A proline on a helix of dihydrofolate reductase from Haliscomenobacteraceae offers its ring to several side chains of a 69-residue helical minibinder. Around it lie leucines, a glycine and a rim of polar loops. All structures and binding effects here are computed estimates that only experiments could confirm.

Target: MKKTIIAAKSDNNAIGIKQTLPWHMPADIKFFLAQIQNGYLLTGRNSYLTPEGLGLFAKRKDVIVVTRQKDYQAANANVVHSVEEAFALAETLGVQQLNILGGAEIYAQTIHLADEMIITEIHAICEGDTFFPEIDLSFWKETKREDHPADEENPHPYSFVWYQPI

Starting binder: QRFSPEERAALLGRPYTAEELEEVRRLIEALSPKFSETTLEFLYMALENAKEGDDPGSLLNLREYVASQ

Folding the sequences together gives this model.
């Protein structure tokens, strides 16, 4: 099973503020949707219940939600209580591609277990209350980068960056 | 405003009403000055998906999000 971390972060590693995105970047949303088109989704409950989670994943049934809340029920998702349980369930289901969508706690637990990372860099300093973990370059090498300028729809310059384990 | 496990089970066990859907829409609209354009796009997308799917679970999750704001 291939495990891919997919995230967008600012220059100061912000990934969220007040349960939503700290930026308005339609190009990132389009890229993100293309990356998750195939495979199962793995997300924490708090990220699943953000506006982007509510809007983008409502019709998806190929979702594994990680929560410590024993009584949480989801209408359209598989609920587990640890990352280890999420991986075990994905293996039992025959999942070939698992897309890891955060939040911060899920990223921190999975960053040394994933087979690749696909990171959108939003080239701005953003106020945030949740953050992507520091990328340890002794484990991860950048293998591809696509740089984009700001435009009328995207207020900040941005890059799509691919990482693989050394 | 979080619902208890019993309240969630009851809400998930029946169709939502048109009034319940409209109430959530009004809450999103009232809170709109606090949200970015991107956040509003996702919230209205979630509302439309709940409407199209006749999905009480999606509406409940959306209702809980907006109530916490």
């Amino acid at each position: 099973m291939k495990k891919t971390i997919i995230a967008a972060k600012s220059d100061n590693n912000a990934i969220g503020i007040k349960q939503t995105l700290p930026w308005h970047m339609p190009a990132d949303i389009k890229f993100f949707l293309a990356q998750i088109q195939n495979g199962y989704l793995l997300t924490g409950r708090n990220s699943y219940l953000t506006p982007e989670g509510l809007g983008l994943f409502a019709k998806r049934k190929d979702v594994i939600v990680v929560t410590r809340q024993k009584d949480y029920q989801a209408a359209n998702a598989n609920v587990v209580h640890s990352v280890e349980e999420a991986f075990a369930l994905a293996e039992t289901l025959g999942v070939q591609q698992l897309n890891i969508l955060g939040g911060a706690e899920i990223y921190a637990q999975t960053i040394h277990l994933a087979d690749e990372m696909i990171i959108t860099e939003i080239h701005a300093i953003c106020e945030g209350d949740t953050f992507f973990p520091e990328i340890d370059l002794s484990f991860w090498k950048e293998t591809k980068r696509e740089d984009h300028p700001a435009d009328e729809e995207n207020p900040h310059p941005y890059s799509f960056v691919w990482y693989q384990p050394i | 405003q979080r619902f208890s496990p019993e309240e969630r089970a009851a809400l998930l066990g029946r169709p939502y009403t048109a009034e319940e859907l409209e109430e959530v829409r009004r809450l999103i609209e009232a809170l709109s000055p606090k949200f970015s354009e991107t956040t509003l796009e996702f919230l209205y997308m979630a509302l439309e998906n709940a409407k199209e799917g006749d999905d009480p679970g999606s509406l409940l999750n959306l209702r809980e999000y907006v109530a916490s704001q």

Every swap is in the binder, and each variant is compared with the parent sequence, the best design up to that point.

## Position 62

Q: Leu62, on binder helix 4, only grazes target Leu54. What affinity change do we expect from p.Leu62Gly?

A: A large predicted decrease, and no reliable bound structure emerges. Glycine removes the side chain and loosens helices, so the damage may be to the binder's own fold.

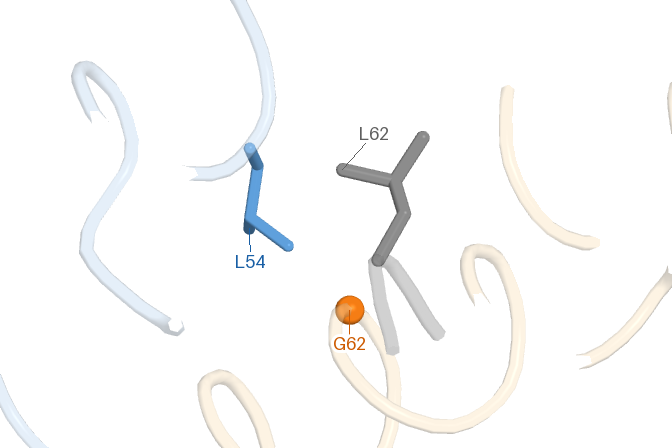
The swap p.Leu62Gly is overlaid on the parent pose near target Leu54, with the old side chain gray, the new residue orange and the target blue. Here and below, any dashes link polar atoms that lie close in one sampled model; only those that persist from model to model count as bonds in the text.

## Positions 42, 45 and 49

Q: On helix 3, Phe42 nestles among target Ile29, Pro51, Glu52 and Leu56, Met45 covers target Gly55, and Asn49 hydrogen-bonds to that glycine's backbone. Does binding rise with p.Phe42Tyr, p.Met45Leu and p.Asn49Gln?

A: No, predicted binding falls. Tyr42 and Leu45 keep the same partners, while Gln49 bonds to target Lys59 instead. Losing the backbone bond may matter, but the swaps are not separated.

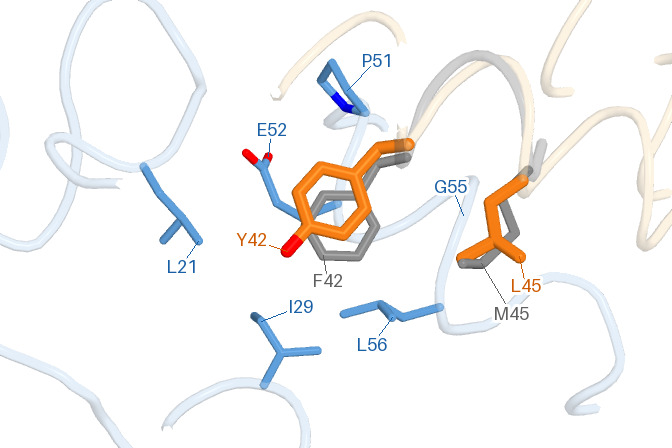
The swaps p.Phe42Tyr and p.Met45Leu face target Ile29, Pro51, Gly55 and Leu56.

## Position 42

Q: Should p.Phe42Trp, enlarging the ring in that same hollow, bind worse than the parent sequence?

A: No, it should bind about the same, and it is not adopted. Trp42 keeps the same neighbours, suggesting room for a larger aromatic. Elsewhere, hydrogen bonds form to target Tyr48 and Lys59, and one to target His24 disappears.

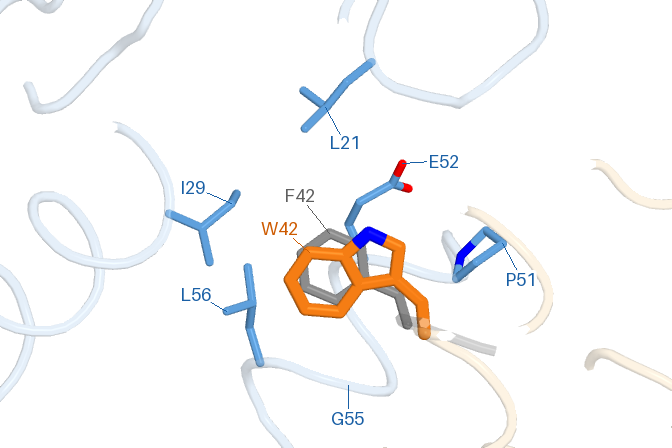
The swap p.Phe42Trp sits among target Ile29, Pro51, Glu52 and Leu56.

## Positions 41, 45 and 58

Q: Glu41 has no lasting partner, Met45 covers target Gly55, and Ser58 brushes target Ala58 and Asn76. Is binding impaired by p.Glu41Gln, p.Met45Trp and p.Ser58Met?

A: Yes, severely, in the prediction. Met58 reaches target Ala58, but Trp45 loses its contact, the binder shifts, and its Phe42 leaves target Pro51 and Glu52. Tryptophan may be too bulky to lie against the glycine.

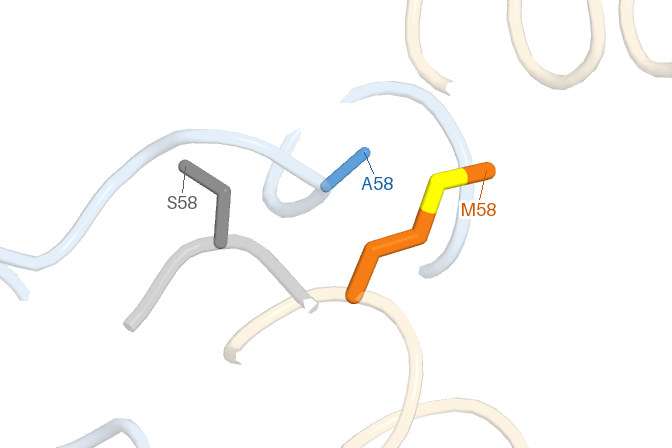
The swap p.Ser58Met appears by target Ala58, with the parent overlaid on the new pose.

## Positions 38, 39 and 62

Q: Thr38 and Thr39 hydrogen-bond to target His24 and Thr20 respectively, and Leu62 skims target Leu54. How do p.Thr38Leu, p.Thr39Asn and p.Leu62Arg alter the interaction?

A: The modelled interaction is greatly diminished, with no dependable placement of the binder. Removing the threonine hydroxyls or putting charge in a hydrophobic position could each be responsible.

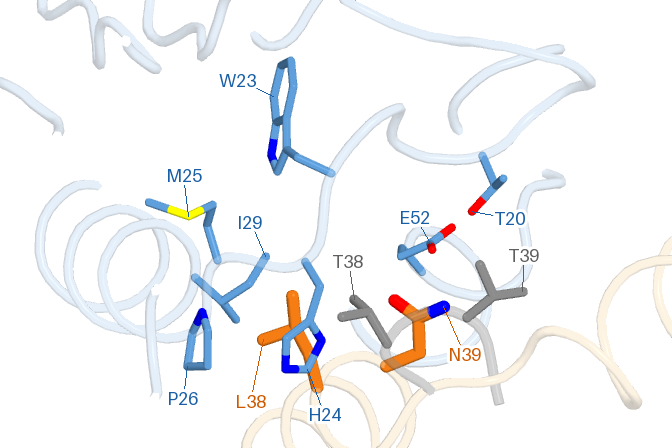
The swaps p.Thr38Leu and p.Thr39Asn lie near target Thr20, His24 and Ile29.

## Position 58

Q: Ser58, on helix 4, scarcely reaches target Ala58 and Asn76. What is the expected outcome of p.Ser58Tyr?

A: Probably diminished binding. Tyr58 leans on target Ala58 and bonds to its backbone, but contacts elsewhere with target Leu54, Gln73 and Asn76 lapse. Accommodating the large ring may cost more than it earns.

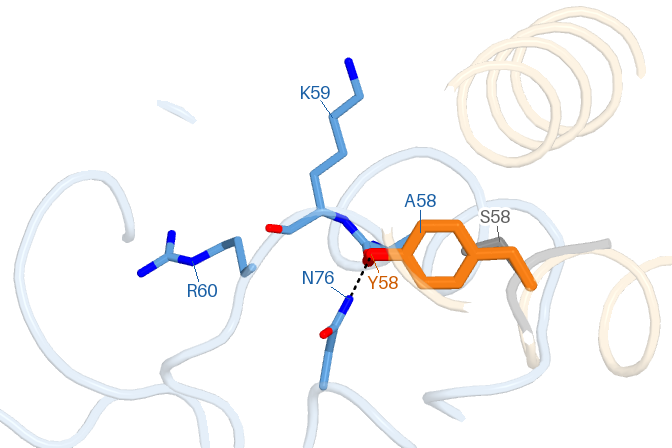
The swap p.Ser58Tyr is shown with target Ala58, Lys59 and Asn76.

## Positions 5, 39 and 61

Q: Pro5 touches target Asp71, Thr39 meets target Thr20 and Pro51, and Asn61 rests on target Leu49. What affinity change follows p.Pro5His, p.Thr39Tyr and p.Asn61Phe?

A: A large computed decrease, leaving no credible complex. All three side chains grow, so crowding is plausible, perhaps where the small threonine bonds in the parent sequence.

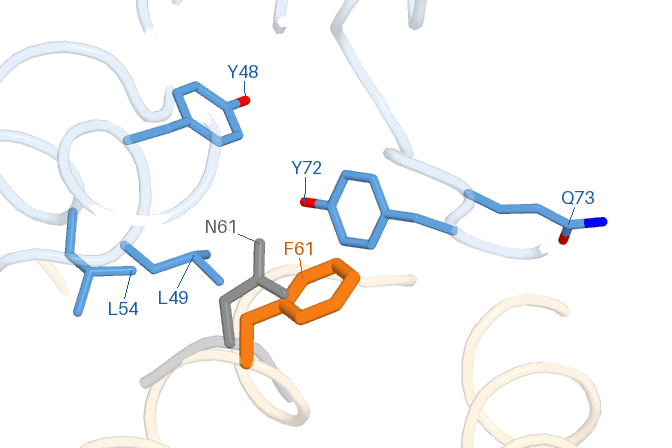
The swap p.Asn61Phe is overlaid on the parent pose near target Tyr48, Leu49 and Leu54.

## Position 27

Q: Leu27, on helix 2, makes no sustained contact with the target. Does binding rise after p.Leu27Glu?

A: Yes, predicted binding rises, and this becomes the parent sequence. Glu27 also stays off the target. Binder Thr38 and Thr39 gain contacts with target His24, Ile29 and Thr20, while others with target Leu54, Gln73 and Asn76 go. The effect seems indirect, and the contacts do not reveal its cause.

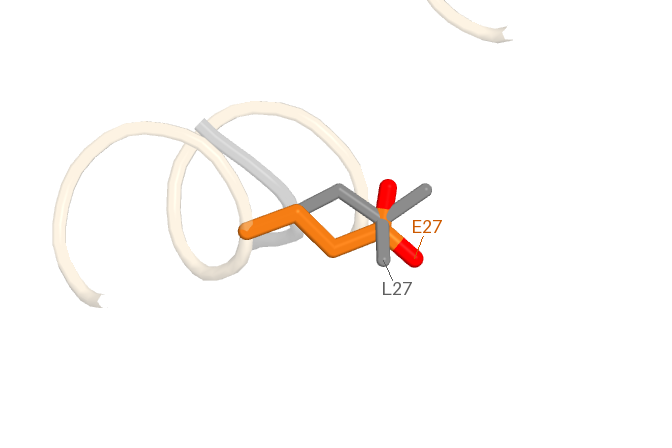
The swap p.Leu27Glu has no target residue close enough to draw.

## Position 49

Q: Asn49 now bonds to the backbones of target Leu54 and Gly55 and touches target Lys59. Should p.Asn49Gln bind worse than the parent sequence?

A: Yes, it is expected to bind worse. Gln49 keeps the Gly55 bond and touches target Ala58 and Lys59, but loses the Leu54 bond. The longer amide probably fits less neatly against this backbone.

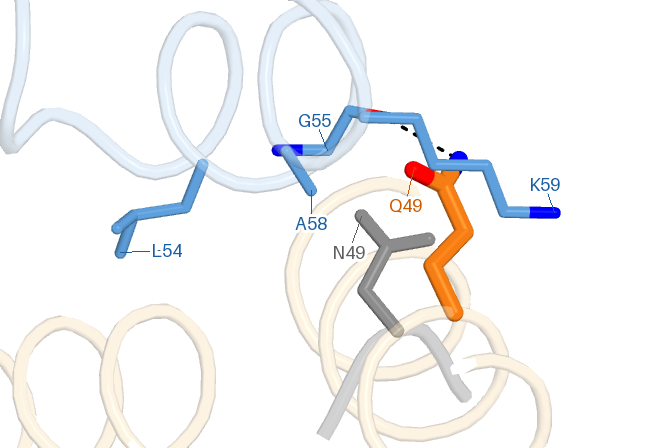
The swap p.Asn49Gln faces target Leu54, Gly55, Ala58 and Lys59.

## Positions 20, 51 and 58

Q: Binder Glu20, Lys51 and Ser58 currently have no stable target partners. Is binding impaired by p.Glu20Asp, p.Lys51Arg and p.Ser58Leu?

A: Not at all; predicted binding is enhanced, and all three swaps carry forward. Leu58 settles against target Leu54 and Ala58, and binder Leu62 now engages Leu54 too. Asp20 and Arg51 stay clear, so this hydrophobic cluster is the likeliest explanation, though no swap is isolated.

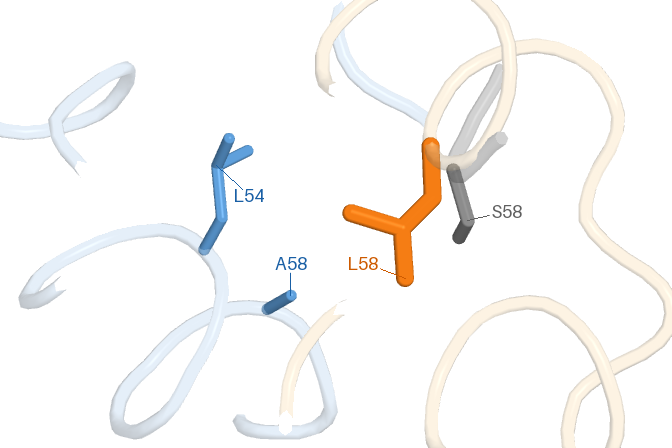
The swap p.Ser58Leu lies beside target Leu54 and Ala58.

## Positions 37, 42 and 46

Q: Glu37 touches target His24, Phe42 fills its hollow, and Ala46 meets target Leu54. How do p.Glu37Gln, p.Phe42Ile and p.Ala46Leu alter the interaction?

A: It is sharply diminished in the prediction, and the binder finds no convincing position. Branched isoleucine may replace a flat ring poorly, and leucine may overfill the alanine's space.

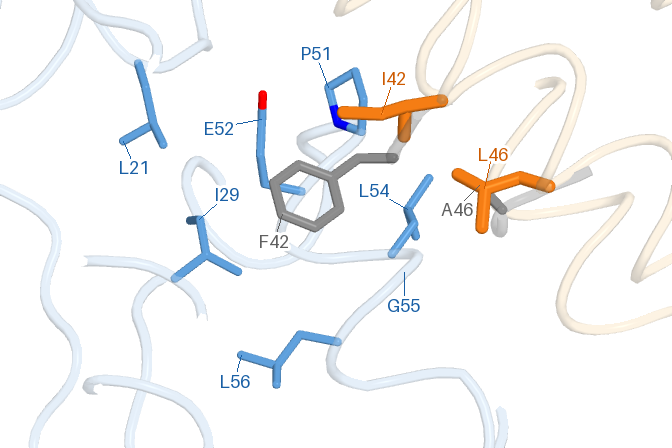
The swaps p.Phe42Ile and p.Ala46Leu appear with target Ile29, Pro51, Leu54 and Leu56.

## Position 37

Q: Glu37 lies against target His24. What outcome do we expect from the charge reversal p.Glu37Lys?

A: Probably unchanged binding, so the parent sequence stays. Lys37 touches the same histidine, suggesting that this contact cares little about the sign of the charge.

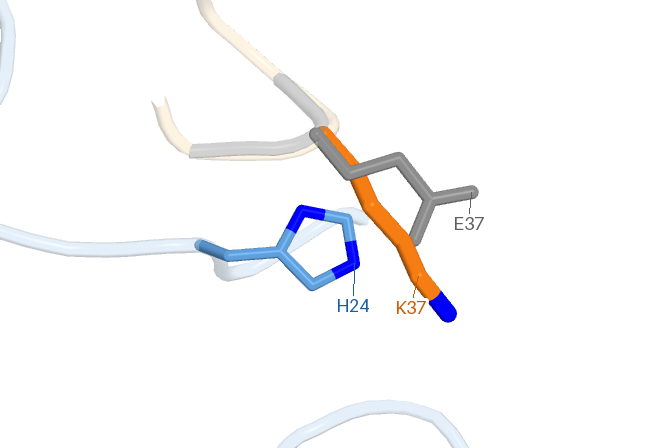
The swap p.Glu37Lys sits beside target His24.

## Positions 16, 31 and 37

Q: Tyr16, in a loop, and Leu31, on helix 2, lack regular target contacts, while Glu37 meets target His24. What affinity change comes with p.Tyr16Ile, p.Leu31Val and p.Glu37Lys?

A: A predicted increase, giving a new parent sequence. Lys37 keeps the histidine contact, binder Tyr65 gains a bond to the backbone of target Gln19, and binder Asn49 loses its bond to target Leu54. Since Lys37 alone changes little, Ile16 and Val31 may act indirectly, or the three may work together.

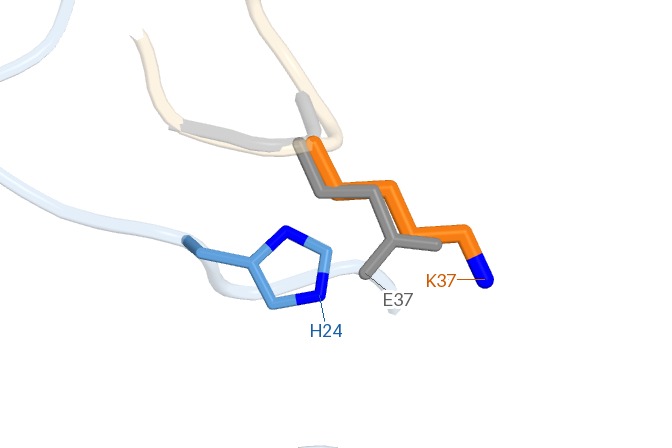
The swap p.Glu37Lys is drawn with target His24.

## Positions 37, 52 and 61

Q: Lys37 touches target His24, binder Glu52 forms a salt bridge with target Lys59, and Asn61 meets target Leu49. Does binding rise after p.Lys37Glu, p.Glu52Asn and p.Asn61Asp?

A: No, computed binding falls. Glu37 and Asp61 retain their partners, but neutral Asn52 lets go of the lysine. The broken salt bridge is a reasonable suspect, as is the new charge beside a leucine.

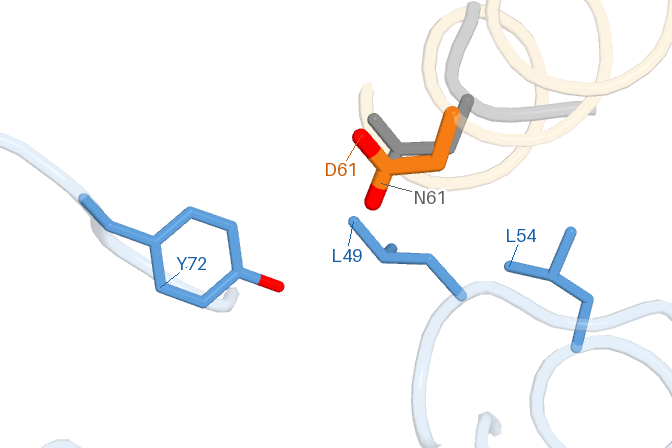
The swap p.Asn61Asp lies near target Leu49, Leu54 and Tyr72.

## Positions 42, 45 and 49 again

Q: Phe42 occupies its hollow, Met45 covers target Gly55, and Asn49 bonds to target Gly55 and Lys59. Should a variant with p.Phe42His, p.Met45Val and p.Asn49Asp bind worse than the parent sequence?

A: Yes, far worse by prediction. The binder shifts, His42 misses target Ile29 and Leu56, and Val45 disengages. Asp49 gains a salt bridge to Lys59 but drops the backbone bond. The charge pair apparently cannot repay the lost packing.

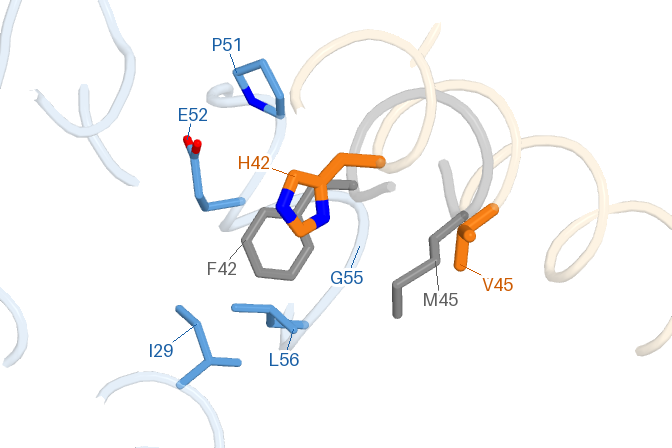
The swaps p.Phe42His and p.Met45Val appear with target Ile29, Pro51, Glu52 and Gly55.

## Positions 37, 46 and 61

Q: Lys37, Ala46 and Asn61 rest against target His24, Leu54 and Leu49 respectively. Is binding impaired by p.Lys37Pro, p.Ala46Val and p.Asn61Leu?

A: Yes, modelled binding is impaired. Those contacts persist and Leu61 also reaches target Leu54, but binder Leu62 loses it. Added bulk may crowd that patch, or proline may disturb helix 3.

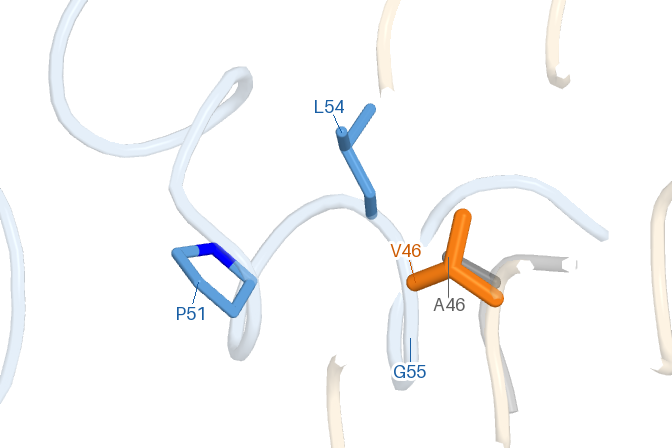
The swap p.Ala46Val faces target Pro51, Leu54 and Gly55.

## Positions 37, 51 and 58

Q: Lys37 meets target His24, Arg51 has no target partner, and Leu58 covers target Leu54 and Ala58. How do p.Lys37Glu, p.Arg51Lys and p.Leu58Ala alter the interaction?

A: The predicted interaction is diminished. Glu37 keeps its contact, but the new alanine falls short of the target and binder Leu62 slips off Leu54. This again suggests that the leucine cluster matters.

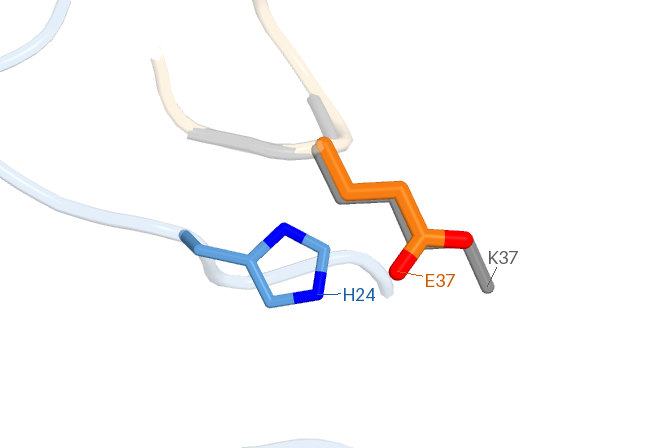
The swap p.Lys37Glu is shown beside target His24.

## Position 65

Q: Tyr65, on helix 4, lies against target Gln19 and Pro51 and bonds to the glutamine's backbone. What is the expected outcome of p.Tyr65Gln?

A: Probably weaker binding. Gln65 touches target Pro51 and Leu54 but loses Gln19. Tyrosine likely suits this spot because its ring covers the proline while its hydroxyl reaches the loop.

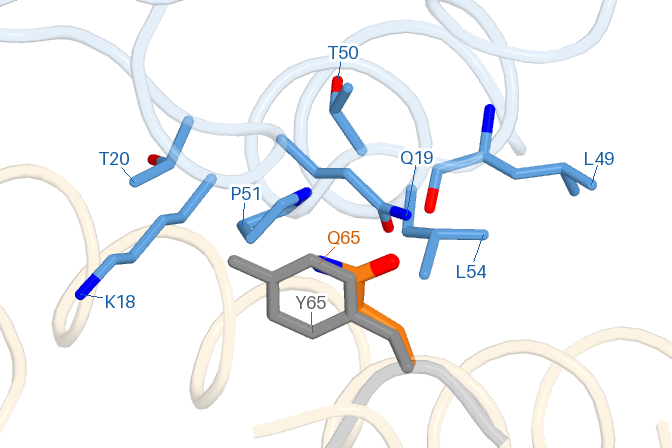
The swap p.Tyr65Gln sits among target Gln19, Pro51 and Leu54.

## Positions 43, 61 and 62

Q: Leu43, Asn61 and Leu62 contact target Pro51, Leu49 and Leu54 respectively. What affinity change follows p.Leu43Pro, p.Asn61Met and p.Leu62Ala?

A: A large predicted decrease, with no trustworthy bound arrangement. Proline within helix 3 probably disrupts the main binding helix, and shortening Leu62 may compound the harm.

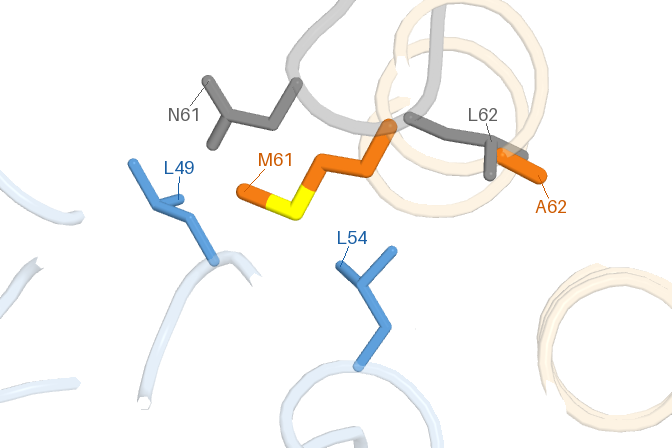
The swaps p.Asn61Met and p.Leu62Ala appear near target Leu49 and Leu54.

## What the target wants

The best design carries p.Tyr16Ile, p.Glu20Asp, p.Leu27Glu, p.Leu31Val, p.Glu37Lys, p.Lys51Arg and p.Ser58Leu. It is predicted to bind far better than the start, with a confidently modelled interface.

Final binder: QRFSPEERAALLGRPITAEDLEEVRREIEAVSPKFSKTTLEFLYMALENAREGDDPGLLLNLREYVASQ

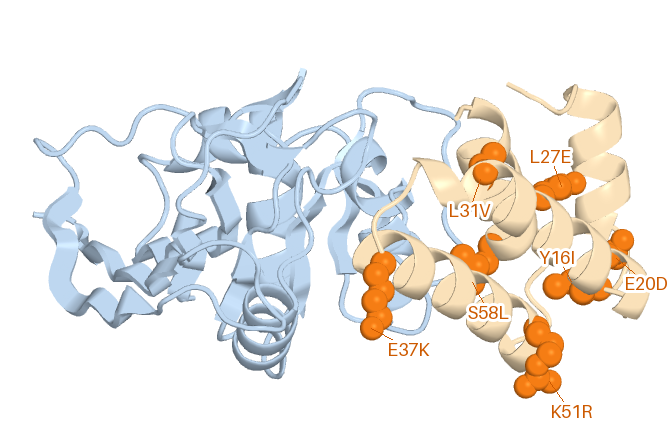
The final complex shows the target in pale blue, the binder in pale orange and the changed side chains as orange spheres.

The predictions favor an intact helix 3 lying across target Pro51 and Gly55. Binder position 42 suits a hydrophobic aromatic, phenylalanine or tryptophan, and position 49 prefers asparagine to glutamine against the target backbone. Combined swaps suggest, less firmly, keeping hydrogen-bonding threonines at 38 and 39, leucine at 43, methionine at 45, a small alanine at 46 and glutamate at 52 opposite target Lys59.

On helix 4, they favor leucines at 58 and 62 around target Leu54, and tyrosine at 65 spanning target Pro51 and Gln19. Position 37 accepts either charge, and swaps outside the interface, as at 27, can help. The predictions argue against glycine at 62, tyrosine at 58 and, more tentatively, proline within helix 3 or extra bulk where that helix lies close to the target.